Mutations in an antibody Fv directed at an HTH crp-type domain

The target was an HTH crp-type domain-containing protein from Eubacteriales, and the sequence used may represent a single domain. The site spanned helical, strand and loop segments, mixing charged side chains with hydrophobic surface.

Target sequence: MWAMQQIMFKGLDRRLAEFLLAEAERTGSDTIRMTHEQIAQHISSAREAVARMLKSFSEDGLVELKRGAITLRDTGGLNHLK

Starting Fv: VH: QVQLVQSGAEVKKPGSSVKVSCKASGGTANINSVSWVRQAPGQGLEWMGWILARYGASNYAQKFQGRVIITADESSNTAYMELNSLKSEDTAVYYCAKWATVNVDDDDDDDQKLEYIWGQGTMVTVSS VL: DIVLTQTPLSLPVSLGDQASISCRSSQSLVSILGNHELHWYLQKPGQSPKLLIYKVSDRLSGVPDRFSGSGSGTDFTLKISRVEAEDLGVYFCSQSYSISSETFGAGTKLELK

The predicted pose of the binder on its target:
Amino acid sequence: MWAMQQIMFKGLDRRLAEFLLAEAERTGSDTIRMTHEQIAQHISSAREAVARMLKSFSEDGLVELKRGAITLRDTGGLNHLK
Amino acid sequence: QVQLVQSGAEVKKPGSSVKVSCKASGGTANINSVSWVRQAPGQGLEWMGWILARYGASNYAQKFQGRVIITADESSNTAYMELNSLKSEDTAVYYCAKWATVNVDDDDDDDQKLEYIWGQGTMVTVSS
Amino acid sequence: DIVLTQTPLSLPVSLGDQASISCRSSQSLVSILGNHELHWYLQKPGQSPKLLIYKVSDRLSGVPDRFSGSGSGTDFTLKISRVEAEDLGVYFCSQSYSISSETFGAGTKLELK
Repeated sequence: MWAMQQIMFKGLDRRLAEFLLAEAERTGSDTIRMTHEQIAQHISSAREAVARMLKSFSEDGLVELKRGAITLRDTGGLNHLK
Repeated sequence: QVQLVQSGAEVKKPGSSVKVSCKASGGTANINSVSWVRQAPGQGLEWMGWILARYGASNYAQKFQGRVIITADESSNTAYMELNSLKSEDTAVYYCAKWATVNVDDDDDDDQKLEYIWGQGTMVTVSS
Repeated sequence: DIVLTQTPLSLPVSLGDQASISCRSSQSLVSILGNHELHWYLQKPGQSPKLLIYKVSDRLSGVPDRFSGSGSGTDFTLKISRVEAEDLGVYFCSQSYSISSETFGAGTKLELK
């Protein structure tokens, strides 16, 4: 489990970016309509960690956060993180 | 209101280097995500590169690879663009730009707005 | 590299006219996400550029609804339904589709006749 913990700790930003891009591609939309809990389950993380990372992504201009929705704003930046 | 304030104009000789600073202030300003763009006199805009310092990521335009270094100092809320081996063709106004949130009254709902803000520009003149 | 070609390079108008500015890309800007990474900026004399329209058609906060963007693939248009004095300046399109670099069009100067 040590390797899994290191991957999760060091890679939350990458895992979140990868998930958001993949979900947008799957649906053909730049807007992801999922709860932070649902996202956390998909990327094996805690809801609180996902919420904090999404807030950081928003402050950095990578996403726009609205009630119940996450819109990709800088797909170039997100692609670089993954 | 978030603002980007850049260092003052510089006059440089060919072969030297310049380091332009870009300080974020106001609101919930941070300097983790910054792009650099230049504009030669009477010309259009030319992207130089960007940094995502929180994530350890950067990307430079191919034209500037090996000559440009973009850095950020979180403790001073200041980004830097250093351009080495200056030529007369590098005479331009240099801009920093970033996304910034303008919503300070709301910490968890749908009123979060982003603006793309620009510094005032820094004139760098390279002449012999 | 993706080349953006703007037409016209100069657009003389009277106040109240409709203005239309074209940006043509050397290759399709449709990403695998179905989005077009094509943006519009205005630079007024003596000022820094200002982003007006993001991803073809999304107006940023404070941008009047007389500005509209449209297009897909390689052909994009910025329209101003009724030009006001504050709209004068140079308009740039830009693309962020290429992960290796962003590029800008050469600009279109909107000026009074």

Binder residues carry the prefix H: (heavy chain) or L: (light chain) and are numbered sequentially along each chain; unprefixed residues belong to the target. All structures, and all judgments of whether a mutation strengthened, weakened or maintained binding, came from computation rather than experiment.

In the starting model, H:Ser33, H:Arg54 and H:Tyr55 converged on Asp60, with H:Tyr55 also lying against Phe57, Leu62 and Leu81. CDR-H3 reached Ser58, Gly61, Arg67 and Arg73, while the light chain met Ala24, Glu25, Asp30 and the region around Arg73. Each step was compared with the baseline, the best design up to that point, beginning with this Fv.

Step 1. H:D107E/H:K113Y, both in CDR-H3, left predicted binding essentially unchanged. Position 107 had no stable contact with either acid. H:Tyr113 packed against Lys66, whereas the lysine had lacked a partner, but H:Trp99 and H:Leu114 lost their packing on Arg73. Gain and loss may have cancelled, and the starting Fv remained the baseline.

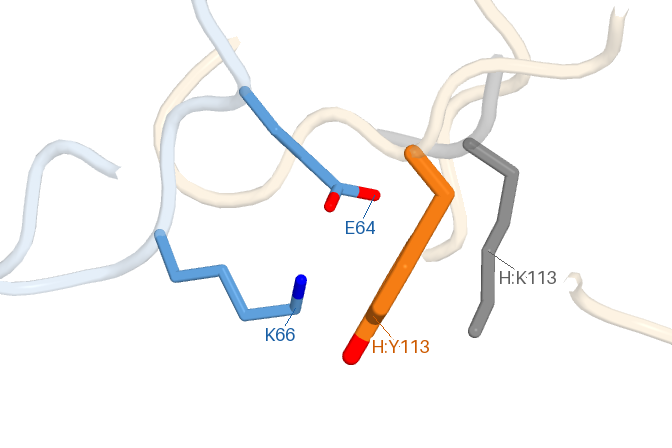
H:K113Y near Glu64 and Lys66, with the old side chain in gray, the new one in orange and target residues in blue. Throughout, dashed lines are the polar contacts of just the one model drawn; some don't hold up in repeat predictions, and the text doesn't count them.

Step 2. With L:N35R/L:K55D, computed binding went down. L:Asn35 in CDR-L1 had packed against Asp30, and L:Lys55 in CDR-L2 had formed a salt bridge to it and a hydrogen bond to the Leu72 backbone. The variant could not be placed reliably, so repulsion between L:Asp55 and Asp30 was only a plausible explanation.

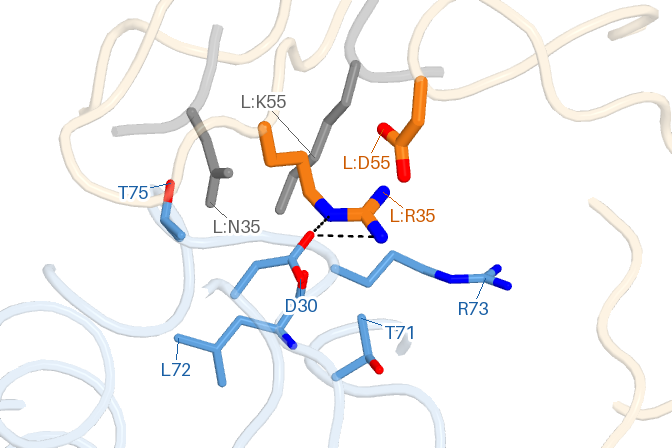
L:N35R/L:K55D with Asp30, Leu72 and Arg73.

Step 3. H:T101S/H:D110E/H:L114Y/L:S98G improved the modelled interface and became the baseline. In CDR-H3, H:Leu114 had touched only Arg73; tyrosine retained that contact, packed against Glu64 and hydrogen-bonded to Ser58 and the Leu65 backbone. A ring with a hydroxyl probably suited this polar surface, although its contribution was not isolated. H:Ser101 and H:Glu110 had no stable contacts, the latter giving up packing on Arg67, and L:Gly98 only grazed the target. Elsewhere, H:Arg54 gained a salt bridge to Glu59.

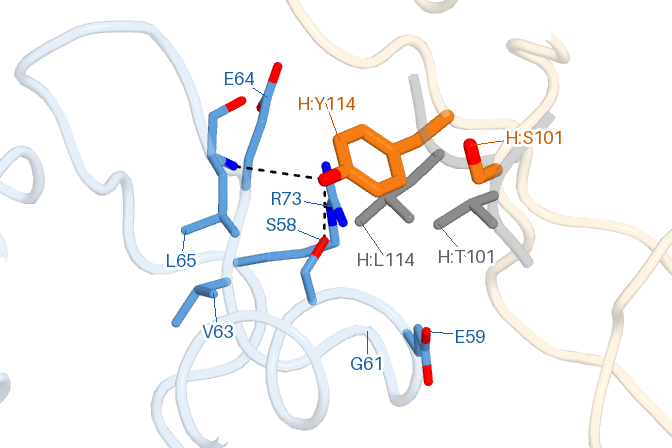
H:L114Y/H:T101S with Ser58, Glu64, Leu65 and Arg73.

Step 4. After H:D106F/L:L33F/L:Y97E, predicted binding was improved, and all three mutations were carried forward. H:Phe106 packed against Lys55 and Leu65, where aspartate had made no lasting contact. In CDR-L1, L:Phe33 extended the leucine's contact with Ala24 to Gly28, Ser29, Asp30 and Thr75. Both rings presumably buried additional surface, while neither residue at L:97 engaged the target steadily.

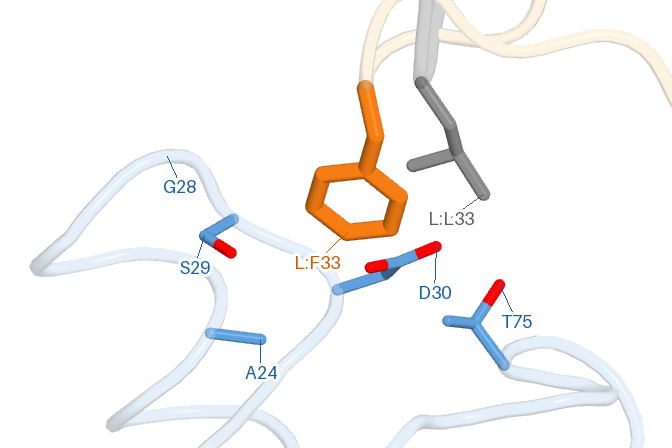
L:L33F with Ala24, Gly28, Ser29, Asp30 and Thr75, the old binder superposed on the new pose.

Step 5. The predicted effect of H:S101G/H:F106L/H:D111E was negative. H:Leu106 retained Lys55 but no longer reached Leu65. H:Asp111 had packed against Lys66 and hydrogen-bonded to the Arg67 backbone, whereas the longer glutamate only brushed that segment. Position 101 had no stable contact in either form, although glycine may have loosened CDR-H3.

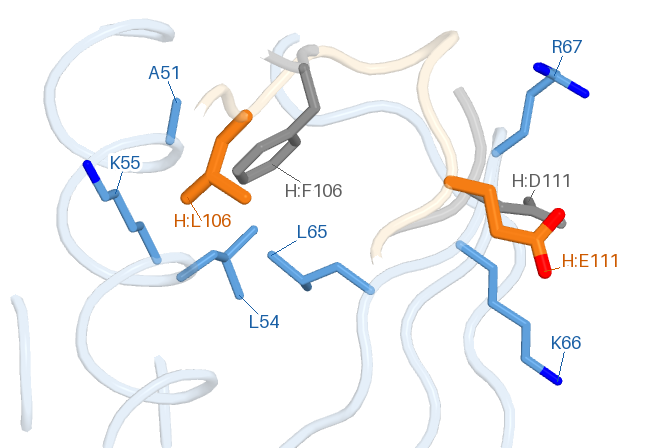
H:F106L/H:D111E with Lys55, Leu65, Lys66 and Arg67.

Step 6. The modelled interface deteriorated sharply with H:S33I/H:L52Q/L:Y54L. In CDR-H1, isoleucine exchanged the serine's hydrogen bond to the Asp60 backbone for packing on Leu62. In CDR-H2, H:Gln52 touched Leu81 instead of Asp60 and Leu62. Framework residue L:Leu54 packed against Arg73, which tyrosine had only skimmed, and H:Asp108 lost Thr35 and His36. Disruption around Asp60 was a likely contributor.

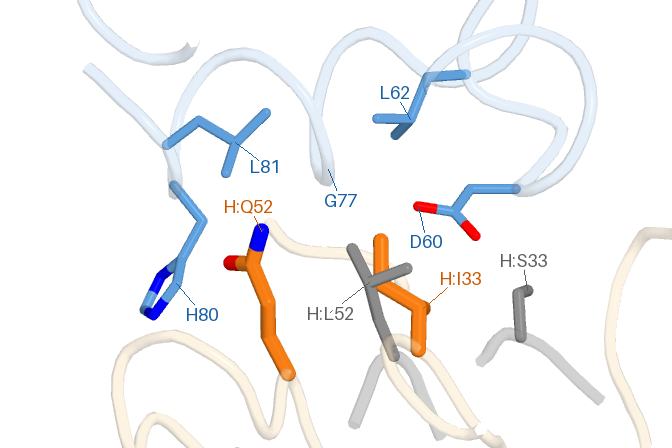
H:L52Q/H:S33I with Asp60, Leu62 and Leu81.

Step 7. H:T28R/H:S33D/H:K98R/H:Y114K greatly reduced predicted binding, and no dependable pose emerged. H:Thr28 had been peripheral, but H:Ser33, H:Lys98 and H:Tyr114 had hydrogen-bonded to the backbones of Asp60, Glu59 and Leu65, respectively. An acid beside Asp60 and a lysine beside Arg73 could each have introduced repulsion.

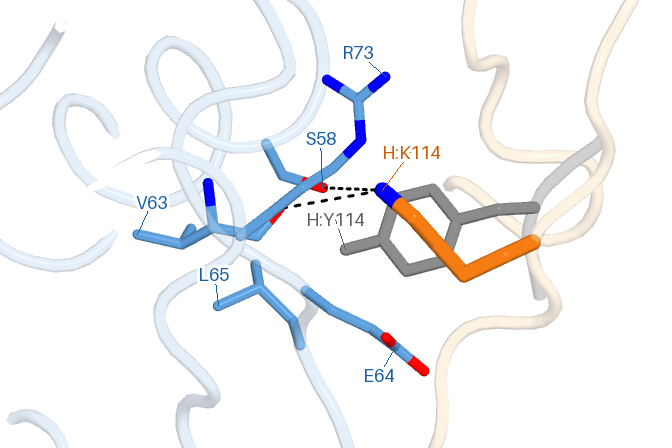
H:Y114K with Ser58, Glu64, Leu65 and Arg73.

Step 8. Computed binding went down with H:S33M/H:A57G/H:F106Y. H:Met33 still packed against Asp60 but lacked the backbone hydrogen bond, and H:Leu52 lost Asp60 and Leu62. Removing the methyl group of H:Ala57 left little contact with His80. H:Tyr106 kept the partners of phenylalanine, Lys55 and Leu65, so the other two mutations seemed the likelier causes.

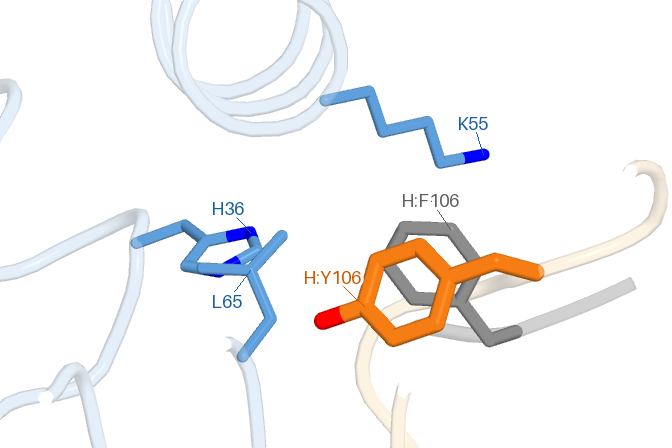
H:F106Y with His36, Lys55 and Leu65.

Step 9. H:E110P/L:Y54H/L:I99A/L:S100I had a strongly negative predicted effect, and the variant's placement was uncertain. All four original residues had made only marginal contacts: H:Glu110 with Lys66 and Arg67, L:Tyr54 with Glu64 and Arg73, and the CDR-L3 pair with Asp74. These contacts did not explain so large a loss.

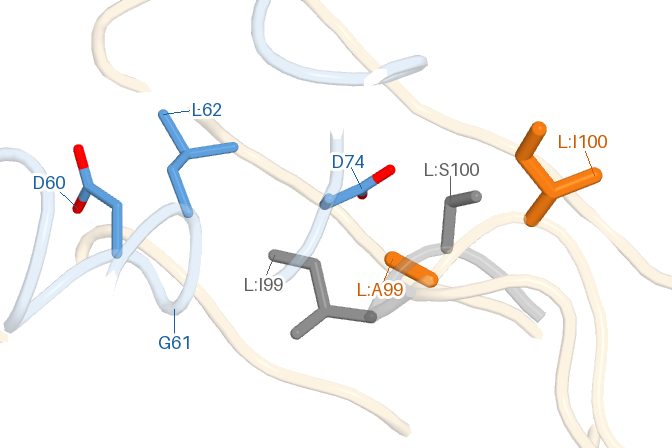
L:I99A/L:S100I with Asp60, Gly61, Leu62 and Asp74, the variant superposed on the earlier design's pose.

Step 10. Predicted binding was reduced by H:S33H/H:Y55W/H:D109W. H:His33 preserved the Asp60 backbone bond and added a hydrogen bond to Asp74. H:Trp55 spread onto Met53, Ser56 and Phe57 and bonded to Asp60, but lost the tyrosine's hydrogen bonds to Asp13 and His80. H:Trp109 traded a backbone bond with Arg67 for packing. H:Asn32 and H:Arg54 also lost hydrogen bonds, to Asp60 and Ser56, suggesting that added bulk did not repay the disturbed polar contacts.

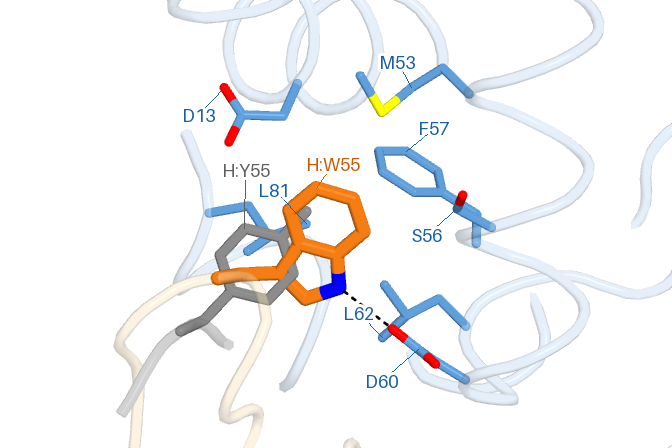
H:Y55W with Asp13, Met53, Ser56, Phe57, Asp60 and Leu81.

Step 11. H:S101T/H:F106D/L:F33L/L:G98S restored four starting residues, and the modelled interface deteriorated. H:Asp106 lost the packing on Lys55 and Leu65, while L:Leu33 gained Glu25 but relinquished the loop from Gly28 to Asp30. The other two positions had little contact before or after. This was consistent with a contribution from the phenylalanines of step 4, without separating them.

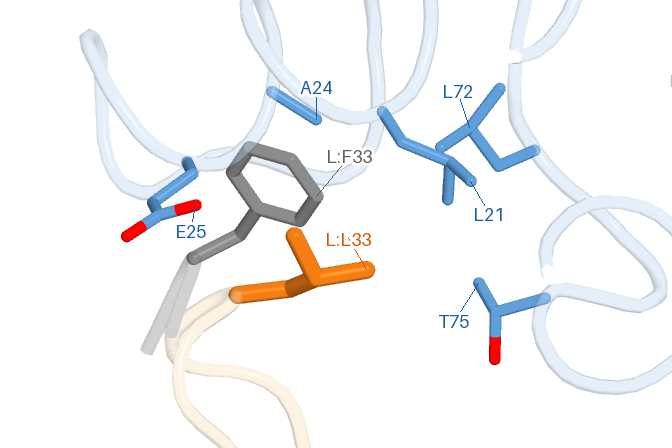
L:F33L with Ala24, Glu25 and Thr75, the old binder superposed on the new pose.

Step 12. With H:W99A/H:A100T/L:E37Y, computed binding went up, giving a new baseline. H:Trp99 had packed against Gly61 and Arg73; alanine instead formed a main-chain hydrogen bond with Gly61. H:Thr100 bonded to the Glu59 backbone and L:Tyr37 to Asp30, both from previously little-engaged positions. The pose shifted, bringing H:Trp50 onto Gly77 and His80 and taking H:Asp108 off Thr35 and His36. Removing the indole may have let CDR-H3 settle closer, and the tyrosine offered Asp30 a donor that glutamate could not.

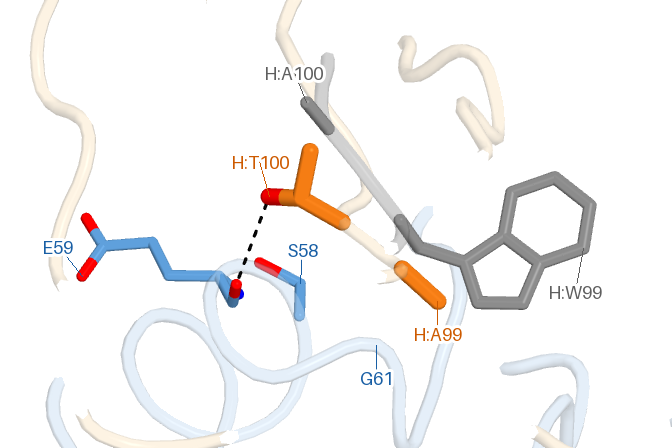
H:W99A/H:A100T with Ser58, Glu59 and Gly61, the old binder superposed on the new pose.

Step 13. L:Y54H/L:G98R caused a large fall in computed binding. Histidine packed against Arg73 as tyrosine had, and L:Arg98 found no stable partner, where glycine had lightly touched Arg73 and Asp74. Some heavy-chain contacts formed, while others with Ser56, Asp60 and His80 disappeared. The contacts gave no clear explanation, although a positive charge near Arg73 may have been unfavorable.

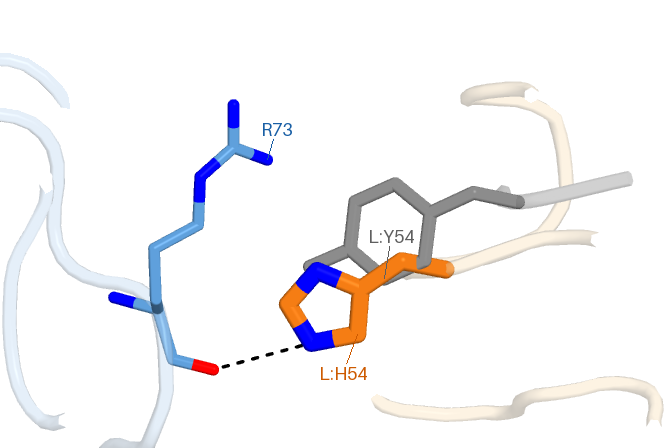
L:Y54H beside Arg73.

Step 14. The predicted effect of H:N30Y/L:F33Y was positive, and both mutations entered the baseline. H:Tyr30 made no lasting contact, where asparagine had grazed Glu59 and Asp60. L:Tyr33 retained Ala24 and Thr75 and exchanged the Gly28 to Asp30 loop for Glu25. Farther away, H:Asp109 and H:Asp111 gained salt bridges to Lys55 and Lys66, while H:Lys98 lost its bond to Glu59. The benefit may therefore have been indirect.

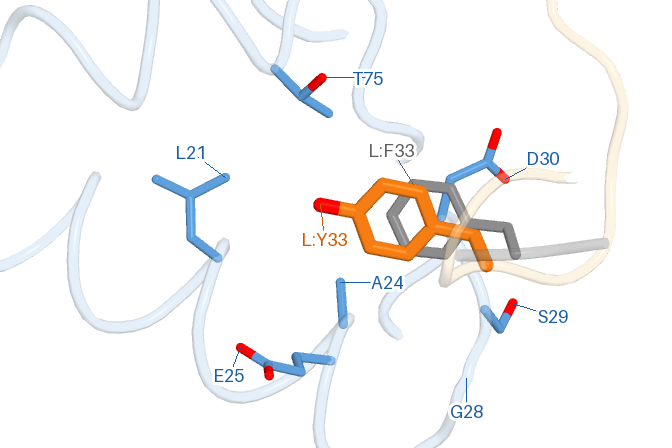
L:F33Y with Ala24, Glu25, Asp30 and Thr75.

Step 15. H:A99H/H:T100Q reduced predicted binding. Histidine, like alanine, made only glancing contacts around Gly61. Glutamine lost the threonine's hydrogen bond to the Glu59 backbone, perhaps because its donor sat on too long a side chain. The salt bridge from H:Asp109 to Lys55 also disappeared.

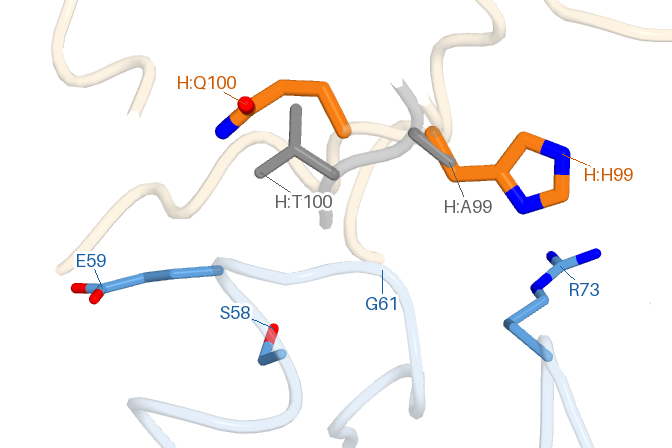
H:A99H/H:T100Q with Ser58, Glu59, Gly61 and Arg73.

Step 16. Under H:S101T/L:Y33L/L:E97K, the modelled interface deteriorated severely, leaving no trustworthy pose. In the baseline, H:Ser101 now lay against Ser58 and Glu64 and bonded to the Ser58 and Val63 backbones, while L:Glu97 hydrogen-bonded to Thr75. Crowding by the threonine methyl, loss of the L:Tyr33 ring at Ala24 and Glu25, and charge reversal beside Thr75 were all possible causes.

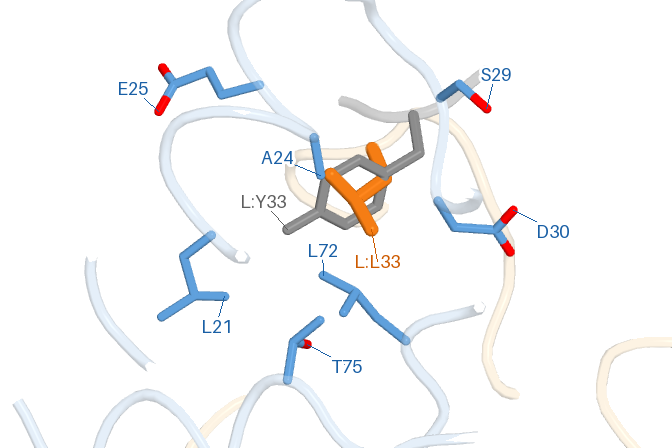
L:Y33L with Leu21, Ala24, Glu25 and Thr75.

Step 17. Computed binding went down steeply with H:N59M/L:Y33W/L:S100V. H:Met59 retained the asparagine's packing on His80. L:Trp33 additionally reached Leu21 and Gly28 and bonded to the Ala24 backbone, but L:Tyr37 lost its bond to Asp30. Valine could not replace the hydrogen bonds from L:Ser100 to Asp74 and the Gly77 backbone. These polar losses, with those of H:Arg54 and H:Tyr55 at Ser56, may have outweighed the gains.

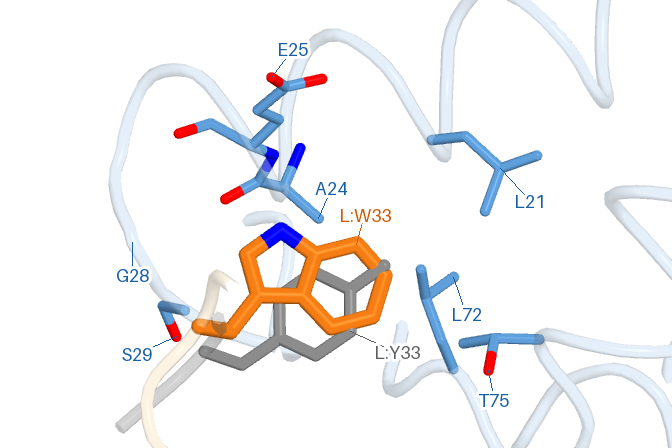
L:Y33W with Leu21, Ala24, Glu25, Gly28 and Thr75.

Step 18. H:S33P/H:A57H/H:S58A greatly reduced predicted binding, and the complex could not be modelled with confidence. Proline removed the hydroxyl that had bonded to the Asp60 backbone and may have distorted CDR-H1. Histidine may have been too large where H:Ala57 met His80, a residue that H:Ser58 had only brushed.

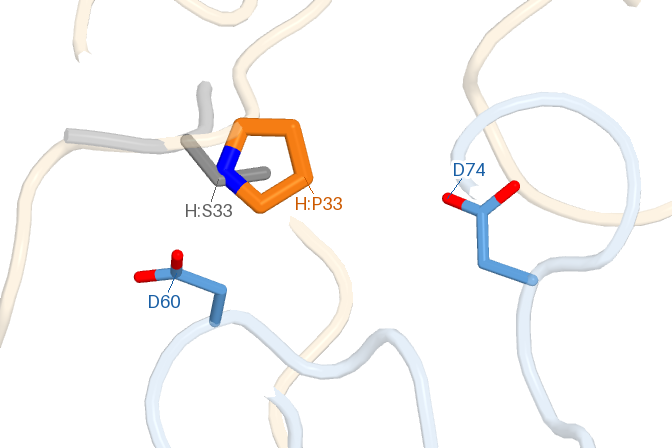
H:S33P with Asp60 and Asp74.

The best design was that of step 14, which accumulated the mutations of steps 3, 4, 12 and 14. Its predicted binding was far better than that of the starting Fv, and its interface was modelled with confidence.

Final Fv: VH: QVQLVQSGAEVKKPGSSVKVSCKASGGTAYINSVSWVRQAPGQGLEWMGWILARYGASNYAQKFQGRVIITADESSNTAYMELNSLKSEDTAVYYCAKATSVNVDFDDDEDQKYEYIWGQGTMVTVSS VL: DIVLTQTPLSLPVSLGDQASISCRSSQSLVSIYGNHYLHWYLQKPGQSPKLLIYKVSDRLSGVPDRFSGSGSGTDFTLKISRVEAEDLGVYFCSQSEGISSETFGAGTKLELK

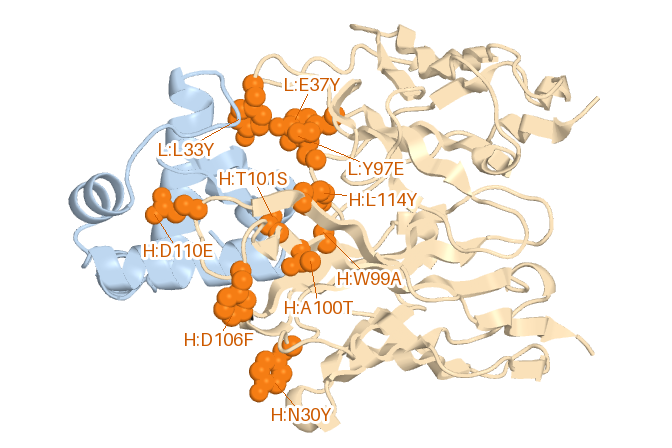
The whole final complex, with the target in pale blue, the binder in pale orange and side chains that differ from the start as orange spheres.

Because mutations were always made in groups, preferences at single positions remained inferences. Around Asp60, the predictions favored hydrogen-bond donors and a complementary charge, supplied by H:Asn32, a small H:Ser33 and H:Arg54. Beside them, the aromatic and aliphatic side chains of H:Trp50, H:Leu52, H:Tyr55 and H:Ala57 covered Phe57, Leu62, His80 and Leu81.

In CDR-H3, they favored a small residue at H:99, short hydroxyl side chains at H:100 (threonine) and H:101 (serine) to meet the target backbone, H:Gln112 at Ser58 and Leu65, and H:Tyr114 against Arg73. Aspartates at H:108, H:109 and H:111 paired with Arg67, Lys55 and Lys66. Phenylalanine fared best at H:106, although it was not among the final contacts. On the light chain, the favored arrangement placed L:Tyr33 against Ala24, Glu25 and Thr75, the donors L:Asn35, L:Tyr37 and L:Lys55 around Asp30, L:Tyr54 on Arg73, and polar L:Glu97 and L:Ser100 at Thr75 and Asp74.

The predictions disfavored every variant that replaced H:Ser33, L:Tyr54 or L:Ser100, as well as those that put acids at H:33 or L:55, facing Asp60 and Asp30, or added positive charge near Arg73. They also disfavored variants with tryptophan at H:55, H:109 or L:33, in which broader packing came with the loss of existing hydrogen bonds.